User: The target is RidA, an enamine deaminase from Bacilli.

Target sequence: MAIYQNSIIVNRPLLLISGQTPQIEESIPDLIEDQLDIVIAKIDAILTENNAEISNIAKMNIYITDREYLYAVRSKLSNYLKDTKPAMTLVVVSSLIDPLFKVEMDAAVSL

Starting minibinder: RPLTLPLLFYAGYENDRGEEKRFFLGVPIRGDEPARAKLAAAREELRDARAFVEQLGRETTTAEGRRLYERYSRQLDRLDARADEFERRLDAQ

Predicted starting complex, target first:
Amino acid sequence: MAIYQNSIIVNRPLLLISGQTPQIEESIPDLIEDQLDIVIAKIDAILTENNAEISNIAKMNIYITDREYLYAVRSKLSNYLKDTKPAMTLVVVSSLIDPLFKVEMDAAVSL
Amino acid sequence: RPLTLPLLFYAGYENDRGEEKRFFLGVPIRGDEPARAKLAAAREELRDARAFVEQLGRETTTAEGRRLYERYSRQLDRLDARADEFERRLDAQ
């Protein structure tokens, strides 16, 4: 609950971040914690490339393939976002593009 | 436009005692650090990643492990090249 807010008004340009997968090159880690680290690092790299801050994240969508991953997602995002509270959608889906993907995320950033 | 150094690396293997070993390198966390300080930190992390991959090379006894070692080594070579290019661009400013 503490990691999101119900709505955010954005009146600045948006950086829209496509879905970031938990894969680096040929590697897809088995552990959800490692997959989360990769996805979050990819989003962070895109923020850096666009001179944006974590505090500029307005919306995040998180897709997981099993509800048992909920705690790991909330824990990793809480540590990454700190005091930033974007709007959020977190859903359990039947599968992602690769059946080895346990998590994927996208985001919208207010520049 | 700011120069960036996006480095991502993951390596995993099982050693000869059945222990899983994993290494993850993400891009440096955003901060107010000067670009050269970020470069120095990135090179240190790349050295640590290389040390991890070299340990894989010493521990592996299988063809699959040798292929992983070579694959990860090539990835790190490309990341070192990115760091070198970043440095050249900084020097050109």

Reply: All structures and outcomes here are computed predictions about the binding interface, not measurements.

User: How does R22L/Q75Y compare with the starting template in affinity?

Reply: It is predicted to fall far short, with no reliable binding pose. In the template, strand residue R22 touches target L31 and forms a salt bridge with D34, while helix residue Q75 rests against target E25. Leucine cannot keep that bridge, though the bulky tyrosine may share the blame.

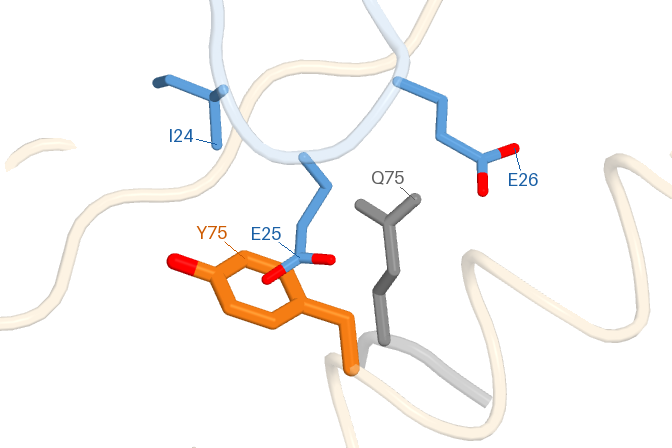
Q75Y near target I24, E25 and E26, with the old side chain gray, the new orange and the target blue. Dashes in these pictures mark polar contacts in a single prediction; a bond that most other predictions lack is treated as absent in the text.

User: Verdict on R30L/R78G?

Reply: Detrimental, by prediction. On the second strand, L30 still touches target T48 but loses arginine's salt bridge to D44 and hydrogen bond to the A52 backbone. On the second helix, G78 gives up the bridge to target E25. Losing both charge pairs probably hurts.

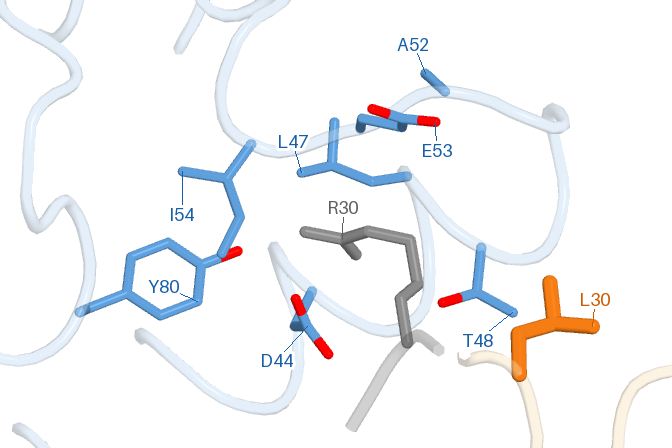
R30L beside target D44, T48 and A52.

User: Would L8K/R30M outcompete the template?

Reply: No, it is expected to lose badly, with no credible pose. L8, on the first strand, nestles against target I24, A41 and K42. Lysine would bring positive charge into that largely nonpolar spot beside another lysine, while methionine lacks R30's polar bonds.

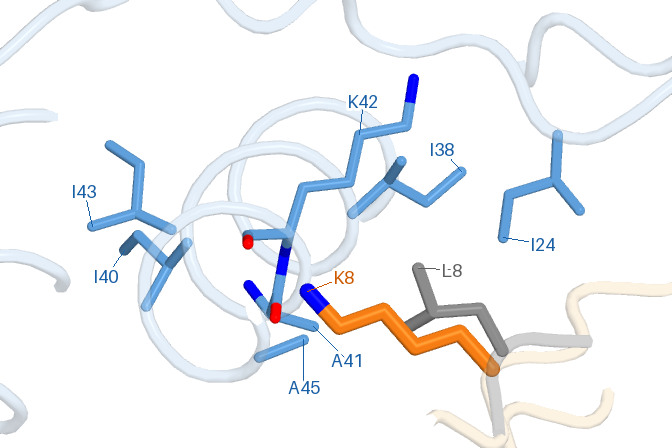
L8K, overlaid on the template's pose, near target I24, A41 and K42.

User: Rate F9L/Q75H as a modification.

Reply: Harmful, the prediction suggests. Strand position 9 only grazes target I24 either way, and H75 touches target E25 as glutamine does. The contacts don't explain the decline.

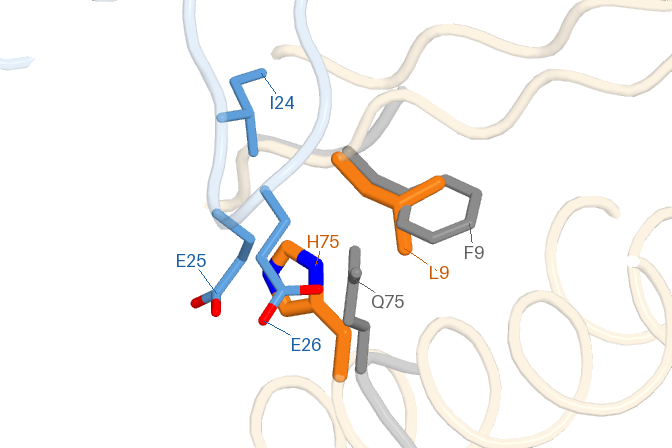
Q75H and F9L with target I24, E25 and E26.

User: Does the binder attach better after Y10E/R30Y?

Reply: No, it is predicted to attach far less well, and its placement is uncertain. Y10, on the first strand, lies against target P29, D34 and I38. Glutamate replaces that ring with a charge that could repel D34, and tyrosine cannot reproduce R30's salt bridge.

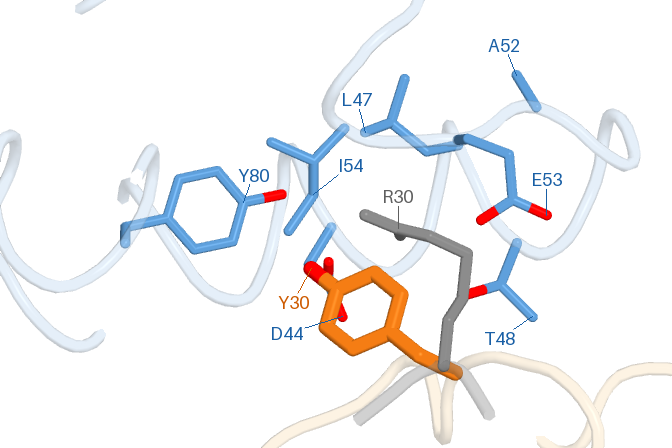
R30Y, overlaid on the template's pose, near target D44, T48 and A52.

User: Is P6S/E44Q harmful or helpful to the complex?

Reply: Helpful in the model, so this becomes the template. Strand position 6 moves from target E49 to A45. Binder Y10 gains target S27 and the G31 backbone bonds to target N51, while binder P2 and T4 lose target N51 and E49, respectively. Binder position 44, on the first helix, makes no lasting contact, although removing its charge might suit this acidic surface.

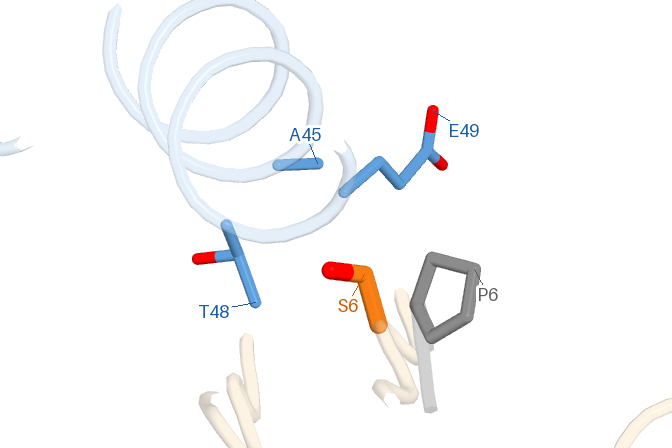
P6S beside target A45, T48 and E49.

User: How does L5A/F9Y compare with the template?

Reply: Its predicted affinity is much lower. These strand positions only brush target T48 and I24, before and after. Binder P2 and R30 gain contact with target N51, but G31 loses its hydrogen bond there. The mutations may disturb the binder's own packing, though the contacts leave so large a drop unexplained.

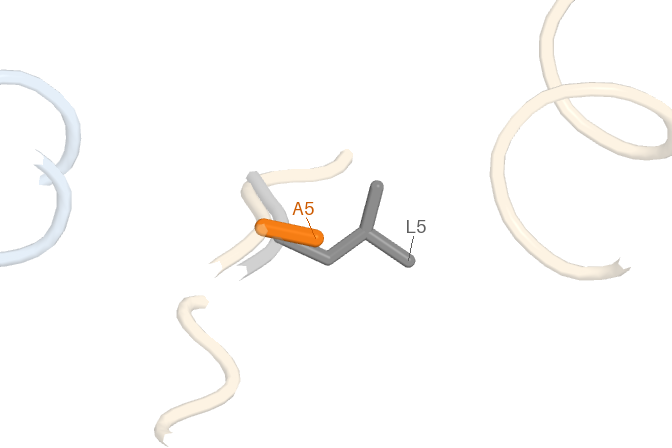
L5A, with no target residue close enough to draw.

User: Verdict on R30M/R78N?

Reply: Strongly detrimental, as modelled. In this template, R30 hydrogen-bonds to target T48 and the A52 backbone; methionine merely touches T48 and N51. N78 loses the salt bridge to target E25, and binder G31 its bond to target N51. Nonpolar contact seems a poor substitute for these links.

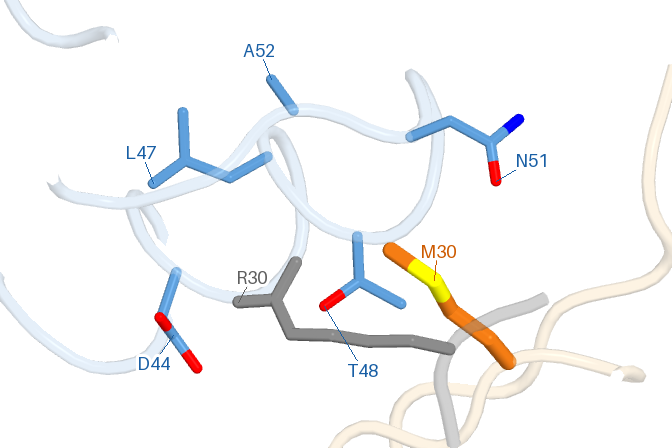
R30M near target D44, T48, N51 and A52.

User: Would Y10W/R71Q outcompete the template?

Reply: Yes, it is predicted to, and both mutations carry forward. W10 keeps tyrosine's partners, target S27, P29, D34 and I38, while helix residue Q71 touches target E26 as arginine did. The larger ring may cover its patch more fully, but neither mutation is tested alone.

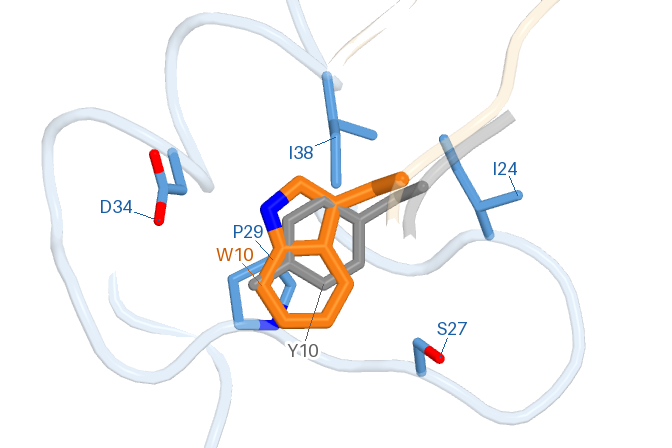
Y10W among target S27, P29, D34 and I38.

User: Rate Q71K/R78E.

Reply: Most likely harmful, by prediction. K71 trades contact with target E26 for a hydrogen bond to S27. E78 turns the salt bridge with target E25 into two neighboring negative charges, the likelier cause.

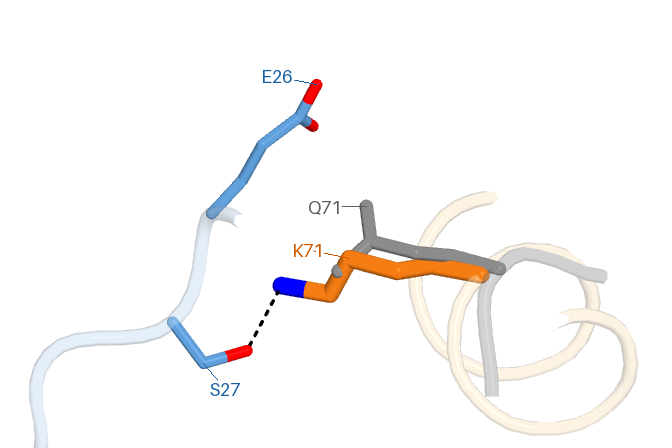
Q71K beside target E26 and S27.

User: Does the binder attach better after S6I/F24D?

Reply: No, predicted binding is far weaker, with no dependable pose. F24, on the second strand, lies on the target helix at D37, I38 and A41. Aspartate removes that nonpolar cover and could repel D37. Isoleucine might also crowd target A45, which S6 touches.

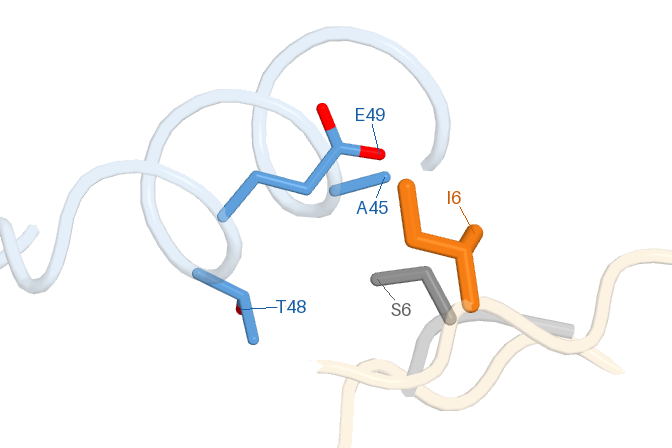
S6I, overlaid on the template's pose, near target A45, T48 and E49.

User: Is L8M/P28K harmful or helpful?

Reply: Harmful in the model, despite added contacts. M8 keeps target A41 and K42 and reaches I24. On the second strand, K28 keeps proline's contact with target T48 and adds a salt bridge to D44. Ordering two long, flexible side chains may cost more than those contacts return.

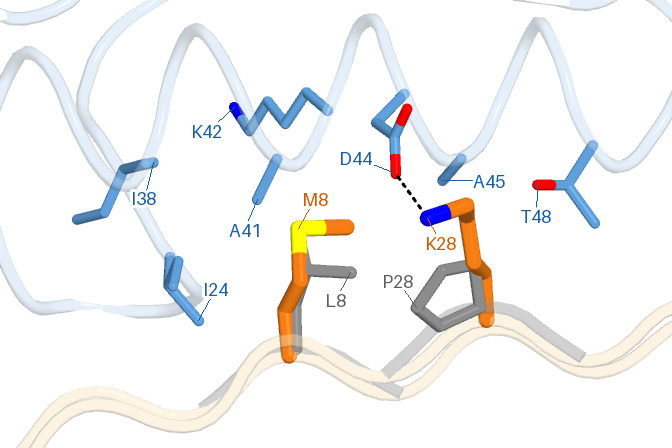
L8M and P28K near target I24, A41, K42, D44 and T48.

User: How does T4V/P28A compare with the template?

Reply: Their predicted affinities match closely, so the template stays. On the first strand, V4 keeps target E49 but loses T48, while A28 keeps T48 and adds A45. Binder W10 gains a hydrogen bond to target D34, but S6 and L8 lose target A45 and A41, respectively. Gains and losses appear to cancel.

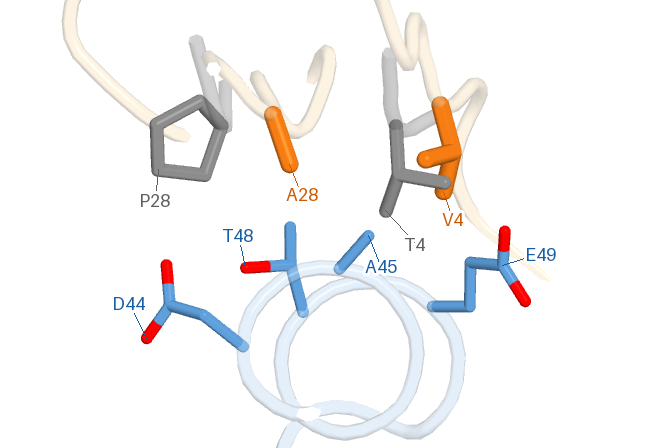
P28A and T4V beside target A45, T48 and E49.

User: Verdict on D32L/Q71R?

Reply: Predicted to be detrimental. R71 adds a salt bridge to its contact with target E26. However, loop position 32, which grazed target N51, now has no stable contact, and binder W10 loses target D34. The new bridge apparently fails to compensate.

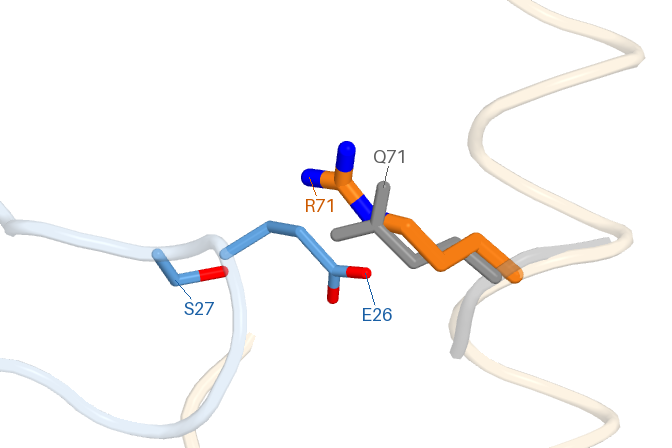
Q71R beside target E26 and S27.

User: Would T4R/A63E outcompete the template?

Reply: No, it is expected to lose. R4 retains threonine's contacts with target T48 and E49 and adds a hydrogen bond to the E49 backbone. Helix position 63 has no consistent target contact either way, so the contacts don't account for the result.

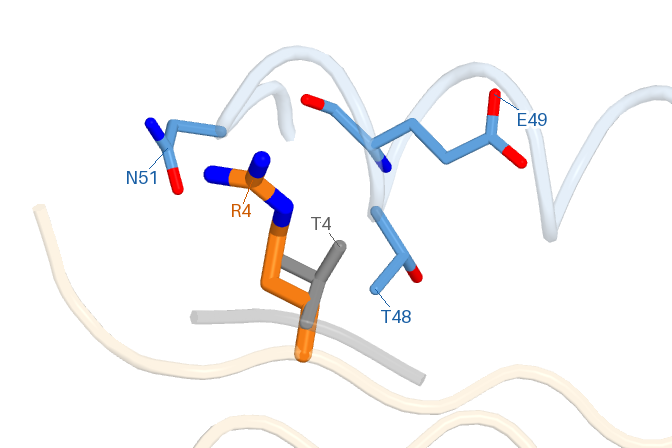
T4R near target T48, E49 and N51.

User: Rate E14K/P28A.

Reply: Beneficial, by prediction, and it becomes the template. A28 again adds target A45 to T48, and binder W10 bonds to target D34, while S6 and L8 again lose target A45 and A41. Strand position 14 makes no steady contact. Since P28A is neutral alongside T4V, either K14's charge suits this acidic target from a distance or V4 masked a benefit.

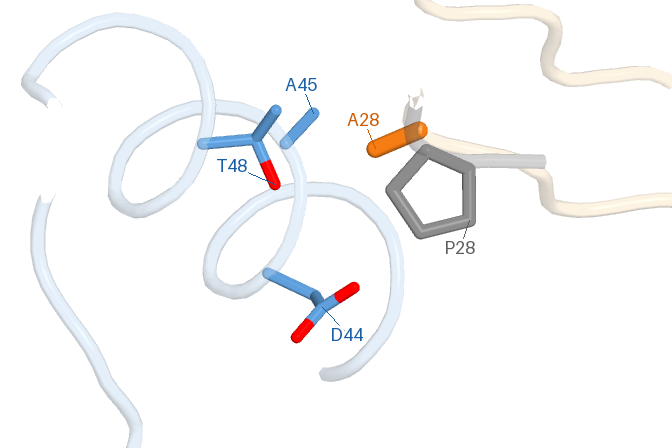
P28A beside target D44, A45 and T48.

User: Which design is best overall, and what does this target want?

Reply: The best carries P6S/Y10W/E14K/P28A/E44Q/R71Q. It is predicted to bind far better than the start, with a confidently modelled interface.

Final sequence: RPLTLSLLFWAGYKNDRGEEKRFFLGVAIRGDEPARAKLAAARQELRDARAFVEQLGRETTTAEGRRLYEQYSRQLDRLDARADEFERRLDAQ

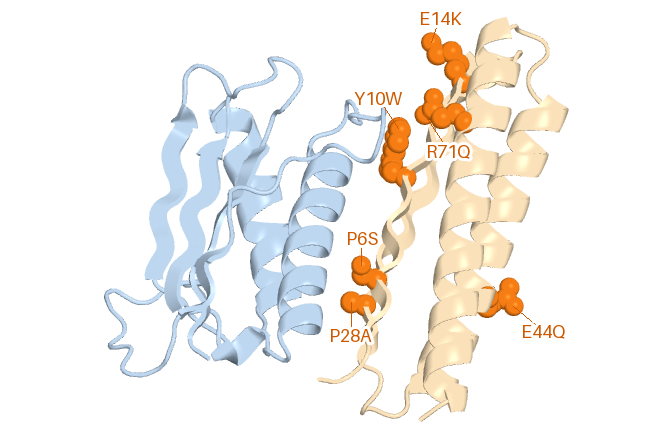
The final complex, with the target pale blue, the binder pale orange and side chains that differ from the start as orange spheres.

The predictions favor a nonpolar center on the binder's strands: L8 against target I24 and K42, tryptophan at 10 over target S27, P29, D34 and I38, and F24 on target D37 and I38. Further along the target helix, they favor small side chains, with binder A28 at target A45 and T48, T4 at T48 and E49, and serine at 6.

Around this center they favor arginines facing acids: binder R22 with target D34, R78 with target E25, and R30 with target E53, plus a hydrogen bond to N51. Neutral, polar Q71 and Q75 lie against target E26 and E25.

They disfavor charges at binder positions 8, 10 and 24, replacing those arginines, and altering L5 or F9 despite their slight contact. An extra salt bridge does not guarantee better predicted binding. Every design changes two residues, so each single-position preference remains an inference.